Design review of a minibinder against a response regulator

A tryptophan, the only one in the target sequence, sits in a loop at the binding site on this response regulator from a Deltaproteobacteria bacterium. Neighbouring loops and helices supply the rest of the surface, a mix of aromatic and polar side chains.

Target sequence: MASASAGILCALTRSMSNTAKKILIADSNETSRQSLRAFINGLGHEVFEAATGPEVIDRASSIHPDLIMMDLILPGMNGDEATARLKRNMSTRNIPVVINTGWTTACNVEERADRALNAGAAEILYRPFYFPMLRDVLRSYLLA

Starting binder: MKKRKIKTLSLTPLKGMDPSYPVLWGIDGLVIISALDKETHKLKITTTDPKGNTKIQELPGPDDDEDFTIYRELYVDDDGNQEVVFKLRQ

Predicted structure:
Amino acid sequence: MASASAGILCALTRSMSNTAKKILIADSNETSRQSLRAFINGLGHEVFEAATGPEVIDRASSIHPDLIMMDLILPGMNGDEATARLKRNMSTRNIPVVINTGWTTACNVEERADRALNAGAAEILYRPFYFPMLRDVLRSYLLA
Amino acid sequence: MKKRKIKTLSLTPLKGMDPSYPVLWGIDGLVIISALDKETHKLKITTTDPKGNTKIQELPGPDDDEDFTIYRELYVDDDGNQEVVFKLRQ
Repeated sequence: MASASAGILCALTRSMSNTAKKILIADSNETSRQSLRAFINGLGHEVFEAATGPEVIDRASSIHPDLIMMDLILPGMNGDEATARLKRNMSTRNIPVVINTGWTTACNVEERADRALNAGAAEILYRPFYFPMLRDVLRSYLLA
Repeated sequence: MKKRKIKTLSLTPLKGMDPSYPVLWGIDGLVIISALDKETHKLKITTTDPKGNTKIQELPGPDDDEDFTIYRELYVDDDGNQEVVFKLRQ
């Protein structure tokens, strides 16, 4: 662990390091998960998956991912409530949560997205979603 | 041509984006991913419906460096049979 003199060395090492991270993708749609996994794996990161809200909670606790990308609409528990639960739990509250959502007439997506932000989500990414933006999103939240 | 168009979804990629990279759409319970195959110059469109059924369709790709829109049009005939037609417009 870094000390004052080791901090200078760590800062130099950190600026030159490209360390693989653990990304949890929560989306009920297999096509979405497979496509995101392939792209994020290509960026050099390890991907874990969840298909439901309760699963995202369980897997966040067991895997301790470096970032969660989560659909707003999930079976069992929507992303706004899942975010609230993650942020209230001491073991998962520090994991950045990025919401990636499409549009549906089944609910007011913007109101639910606002609830996710108020619960502590870091950002809402509305679809259409252009995959190269993942590089910038991951850089924003993984270099901590 | 007894078919009547009953629904259109417009899928417009962001301006200036390289279409060979995927774009993920989510609208009306559909998950749609579009990406241009540079070797064949065909735009591959993968659609998953709410039941999880996946369909892959291809269109001739757009001209280089031009903006485009993908239209997903739903038609119904007098017997109630439905057809999905994708169109590309620039």

Every structure and binding effect described here is a computational prediction, not a measurement. Each variant makes replacements in the parent, meaning the best binder so far, and is compared with it.

Variant 1 combines M17Y, G26D and Q90R. In the parent, loop residue Met17 lies against target Tyr130, Gly26 in strand 2 shares a backbone hydrogen bond with target Trp103, and terminal Gln90 has no lasting contact. Introduced into the parent, the three produce a predicted loss in binding. Both contacts survive, and Asp26 gains a salt bridge to target Arg127 but sits near target Asp71. Repulsion between the acids may outweigh the bridge, though the other replacements could contribute.

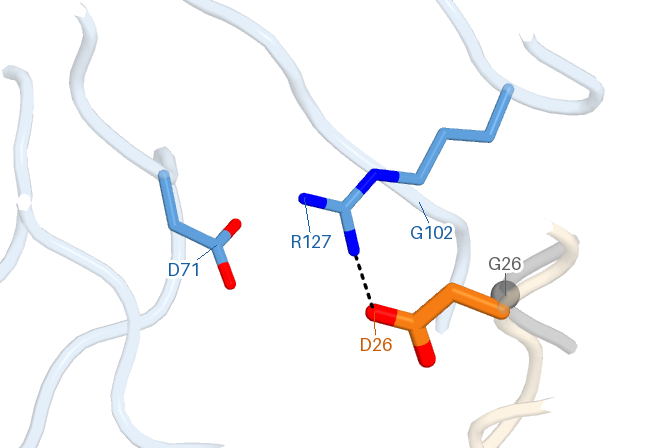
G26D is shown with the old residue in gray, the new one in orange, and target Asp71, Gly102 and Arg127 in blue. Dashes in these pictures mark polar contacts in a single prediction; some don't hold up in repeat predictions, and the text doesn't count them.

Variant 2 makes D18S, Y21H and I33Y. In the binder's loop, Asp18 has a backbone hydrogen bond with target Tyr130, and Tyr21 nestles against target Phe39, Tyr130 and Pro132. Ile33 in strand 3 meets target Thr31. The predicted affinity trails the parent's by a wide margin. No reliable bound arrangement emerges, so new contacts cannot be read. Histidine may cover the aromatic patch less well than tyrosine, but its effect is not isolated.

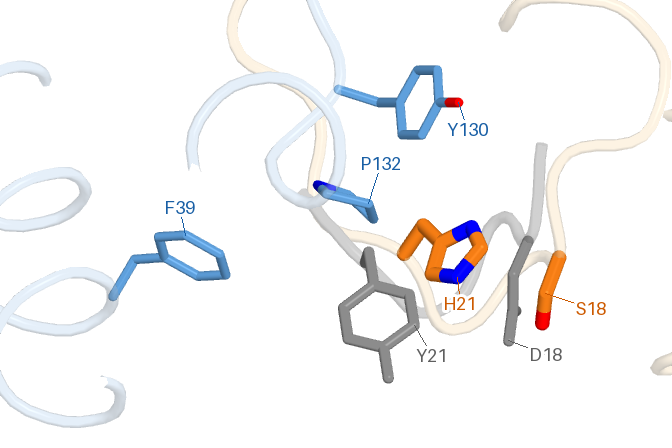
Y21H and D18S are shown with target Phe39, Tyr130 and Pro132.

Variant 3 pairs M17F with L24Y. Binder Met17 touches target Tyr130, while Leu24 in strand 2 rests on target Arg127 and pairs its backbone with target Phe129. The computed change in binding is a large decrease. The binder's position becomes uncertain, and either new ring could be too bulky for its place.

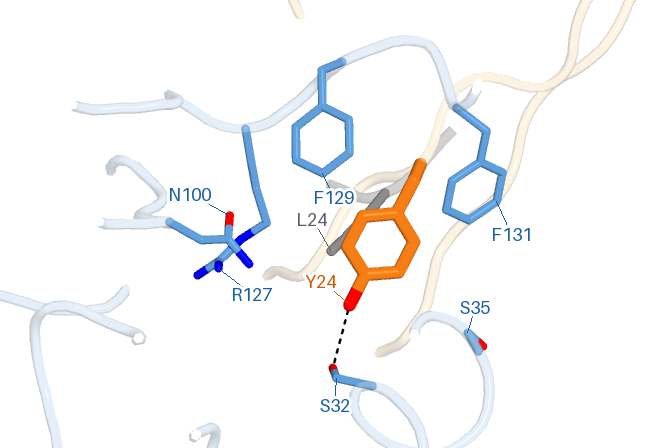
L24Y is shown among target Ser32, Ser35, Arg127, Phe129 and Phe131.

Variant 4 carries L24A alone, shortening the side chain that lies on target Arg127. Placed in the parent, it produces a large loss in predicted binding, with no dependable model of the complex. Alanine can still form backbone hydrogen bonds, so the leucine side chain itself probably supplies important packing.

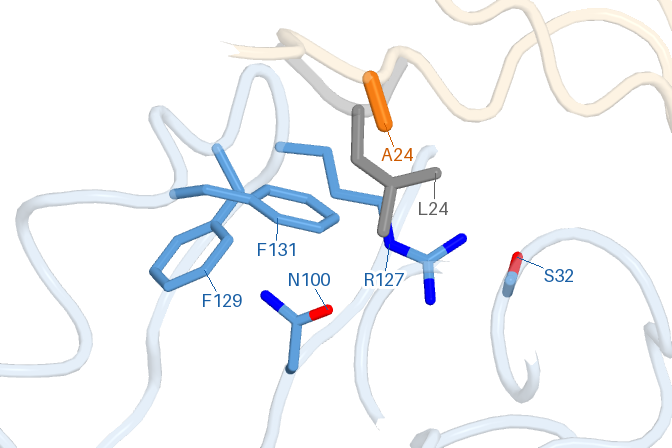
L24A is overlaid on the parent's pose near target Ser32, Arg127, Phe129 and Phe131.

Variant 5 brings together T12R, V31T and T48V. Binder Thr12 in strand 1 has no steady partner, while Val31 and Thr48, in strands 3 and 4, both touch target Asn29. The expected affinity falls far below the parent's, and the binder cannot be placed with confidence. The two replacements beside target Asn29 preserve size but exchange polarity, which may matter, although the added arginine could equally be responsible.

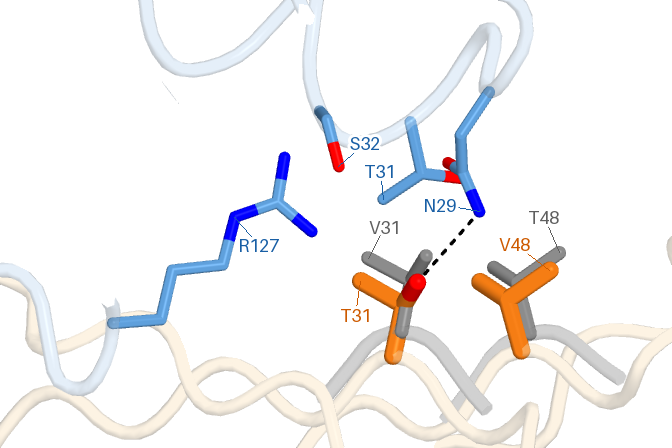
V31T and T48V are shown with target Asn29, Thr31, Ser32 and Arg127.

Variant 6 joins M17F to I27L. Binder Met17 contacts target Tyr130, and Ile27 in strand 2 only grazes target Trp103. The prediction is a steep decrease in binding, without a trustworthy bound structure. A rigid ring may fit worse than flexible methionine, or the strand may prefer beta-branched isoleucine; the pair cannot separate these explanations.

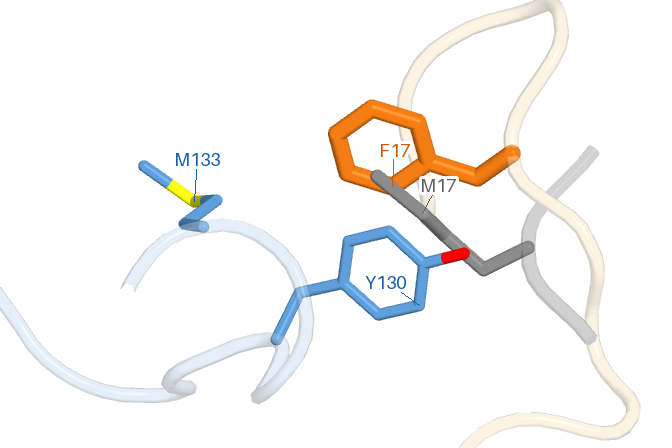
M17F is shown beside target Tyr130 and Met133.

Variant 7 makes L24E, I33Q and T54S. Binder Leu24 lies on target Arg127, Ile33 rests on target Thr31, and Thr54 in strand 5 brushes that same threonine. Together they produce a large modelled loss in binding and leave the complex ill defined. Glutamate could in principle pair with the arginine, but making two hydrophobic contact residues polar probably costs more.

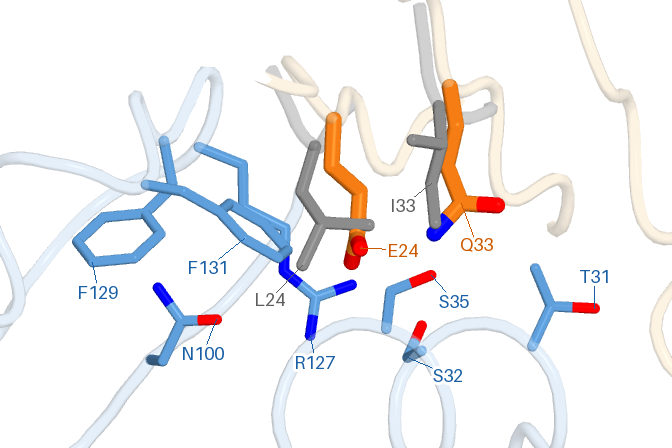
L24E and I33Q are overlaid on the parent's pose near target Thr31, Ser32, Arg127 and Phe129.

Variant 8 has L24Y by itself, at the strand position that meets target Arg127 and Phe129. The affinity it confers is predicted to lag far behind the parent's, with no credible placement. L24Y is therefore enough to explain variant 3. Since alanine also fares badly, the position appears to need a nonpolar side chain of about leucine's size.

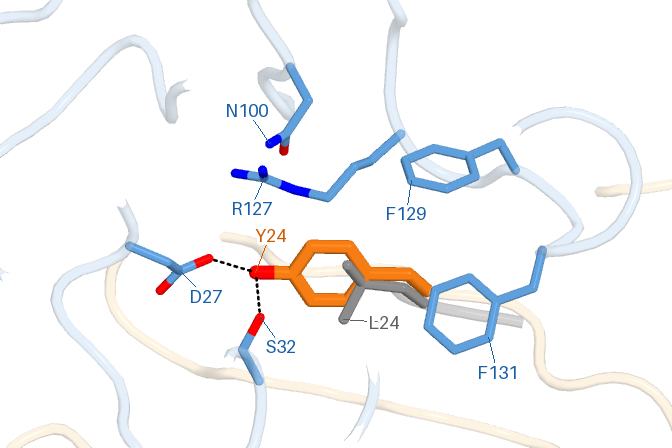
L24Y is shown with target Asp27, Ser32, Asn100, Arg127, Phe129 and Phe131.

Variant 9 applies Y21D to the loop tyrosine that contacts target Phe39, Tyr130 and Pro132. Computed binding decreases sharply, and the interface is unresolved. A short, charged side chain is probably a poor substitute for a ring on this largely nonpolar patch.

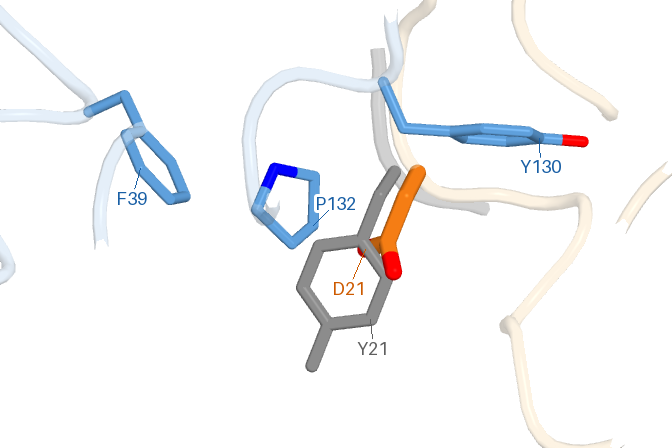
Y21D is shown with target Phe39, Tyr130 and Pro132.

Variant 10 makes D18W, where the binder's loop has a backbone hydrogen bond with target Tyr130. Introduced into the parent, it produces a heavy predicted loss in binding and no convincing complex. That contact alone does not explain the result; aspartate may help shape the loop, or tryptophan may crowd it.

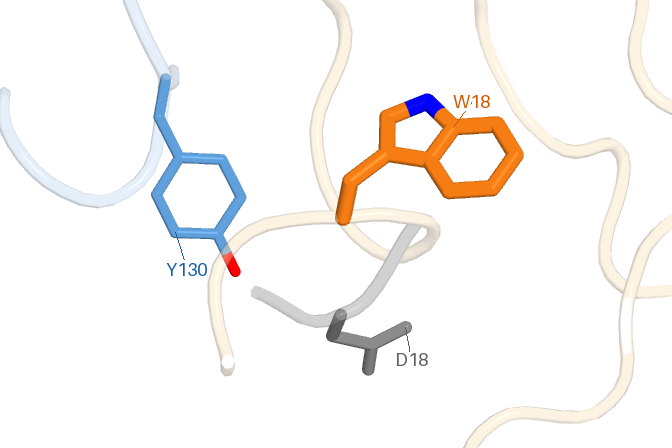
D18W is overlaid on the parent's pose beside target Tyr130.

Variant 11 combines M17V, G26E and D28W. Binder Met17 touches target Tyr130, and both Gly26 and loop residue Asp28 form backbone hydrogen bonds with target Trp103. Modelled affinity is far short of the parent's, and the new contacts are uncertain. As in variant 1, an acid at binder position 26 may be unwelcome, but it again arrives with other replacements.

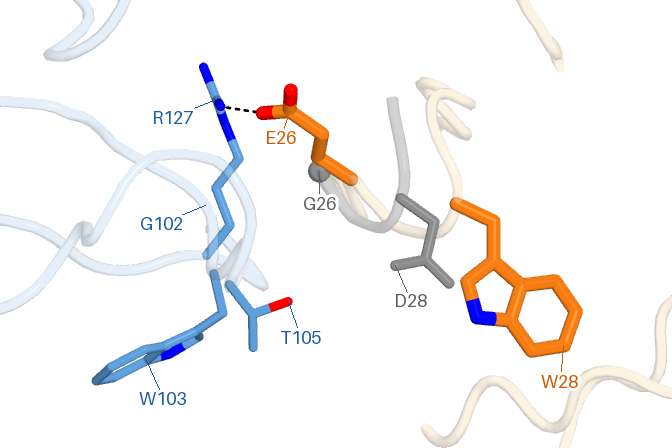
G26E and D28W are shown with target Gly102, Trp103, Thr105 and Arg127.

Variant 12 pairs K7F with G26S. Binder Lys7 in strand 1 has no persistent contact, and Gly26 bonds to the backbone of target Trp103. The predicted change in binding is an increase, and this variant becomes the parent. Ser26 keeps the backbone bond and adds a hydrogen bond to target Arg127. Nearby, binder Ile27 settles against target Trp103, and binder Asp28 engages target Thr104. A small, neutral side chain may reach the arginine without repelling target Asp71. Binder Phe7 makes no steady contact, though an indirect contribution remains possible.

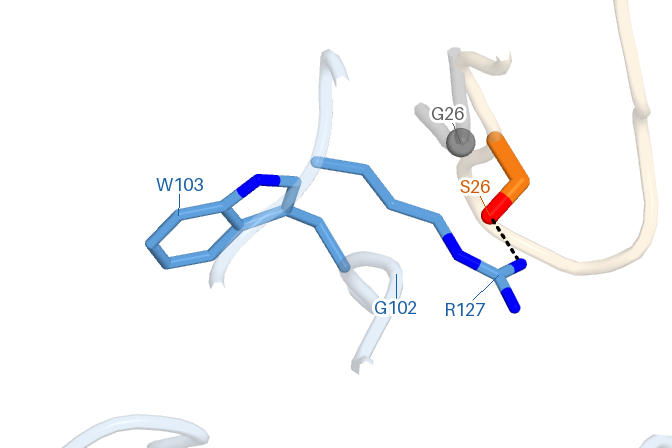
G26S is shown with target Gly102, Trp103 and Arg127.

Variant 13 makes P22V, V31A and I33D. Binder loop residue Pro22 meets target Phe131 through packing and a backbone hydrogen bond, while binder Val31 and Ile33 touch target Asn29 and Thr31, respectively. In the new parent, the set produces a large computed loss in binding, with no settled position on the target. Losing proline's rigidity, thinning the packing and adding charge are all plausible causes.

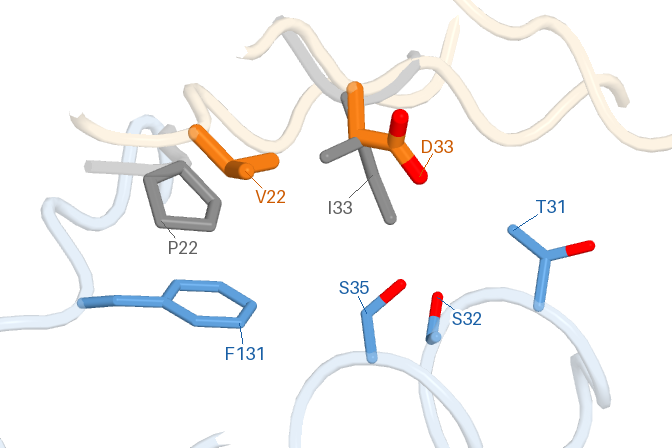
P22V and I33D are overlaid on the parent's pose near target Thr31, Ser32, Ser35 and Phe131.

Variant 14 carries Y21R, at the binder tyrosine that faces target Phe39 and Pro132. Its predicted affinity trails the parent's badly, and no reliable interface emerges. With both charges disfavored here, the likely common cause is loss of the ring's packing.

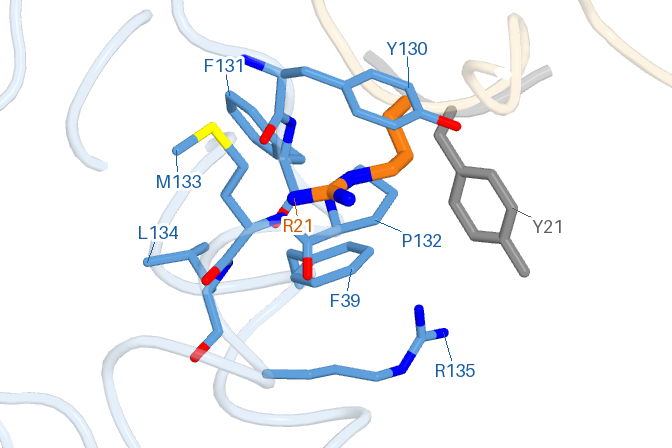
Y21R is overlaid on the parent's pose near target Phe39, Tyr130, Pro132 and Arg135.

Variant 15 makes P13F, at a strand 1 proline with no regular target contact. The computed change in binding is a large increase, and the replacement is carried forward. Phe13 lies against target Tyr130, and binder Leu9, Leu11 and Val23 gain contacts with target Trp103, Pro128 and Phe129, respectively. Binder Ile33 and Thr48 lose contacts with target Thr31. The new ring probably extends the hydrophobic interface, and removing proline may also let the strand sit closer.

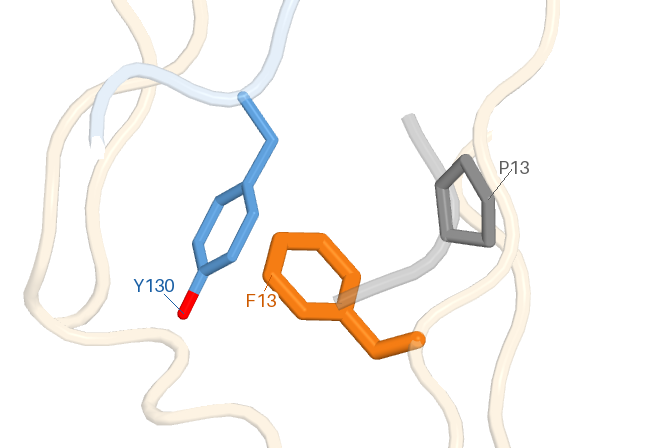
P13F is shown beside target Tyr130, with the old binder laid onto the new pose.

Variant 16 combines I32A, L43F and R72Q in binder strands 3, 4 and 6, where none of the old residues steadily touches the target. Added to the parent, they produce a predicted gain in binding and are kept. The new residues make no steady contact either. Elsewhere, binder Phe7, Leu24 and Ile27 pick up target Trp103, Ser32 and Thr104, respectively, while binder Val31 leaves target Thr31. An adjustment of the binder's sheet may be responsible, but no single replacement can be credited.

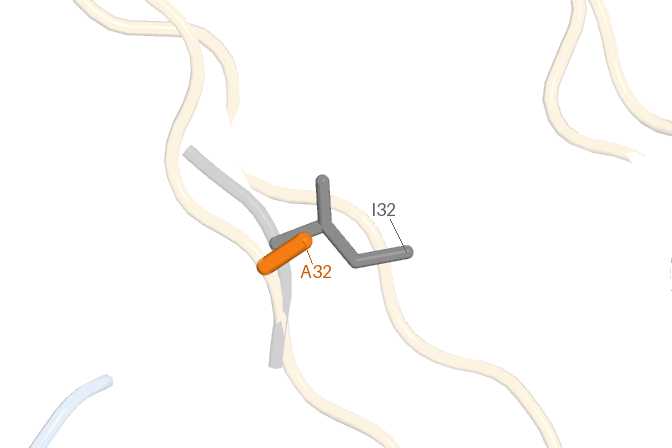
I32A is shown with no target residue close enough to draw.

The best design overall is variant 16, which carries K7F, P13F, G26S, I32A, L43F and R72Q. Its interface is modelled with confidence, and it is predicted to bind far better than the starting binder.

Final binder: MKKRKIFTLSLTFLKGMDPSYPVLWSIDGLVAISALDKETHKFKITTTDPKGNTKIQELPGPDDDEDFTIYQELYVDDDGNQEVVFKLRQ

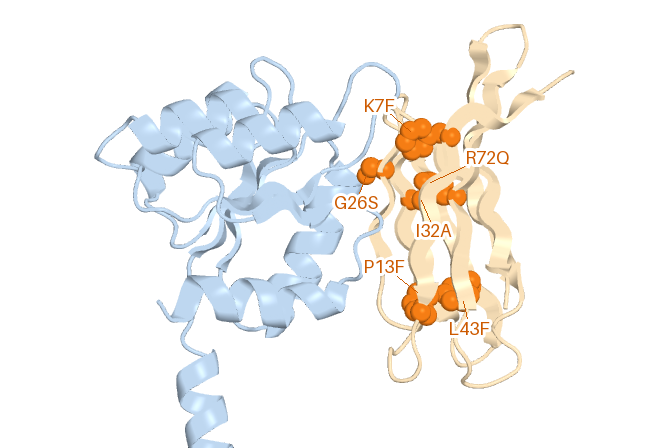
The final complex is shown with the target in pale blue, the binder in pale orange, and side chains that differ from the start as orange spheres.

The predictions favor a binder whose strand 2 and flanking loops make backbone hydrogen bonds to the target: position 22 to Phe131, 24 to Phe129, and 26 and 28 to Trp103. Single replacements give the firmest side-chain guidance. They support leucine at binder position 24 against target Arg127, tyrosine at 21 over target Phe39 and Pro132, and phenylalanine at 13 and aspartate at 18 beside target Tyr130.

Less directly, the models favor a small, neutral hydrogen-bonding residue at binder position 26, and hydrophobic residues at 7, 9, 11 and 27 around target Trp103 and Pro128. They argue against shrinking or enlarging binder Leu24, placing a charge at 21, or putting tryptophan at 18. Acids at 26 and replacements of binder Met17, Pro22, Val31 or Ile33 also call for caution, although that evidence comes only from combinations.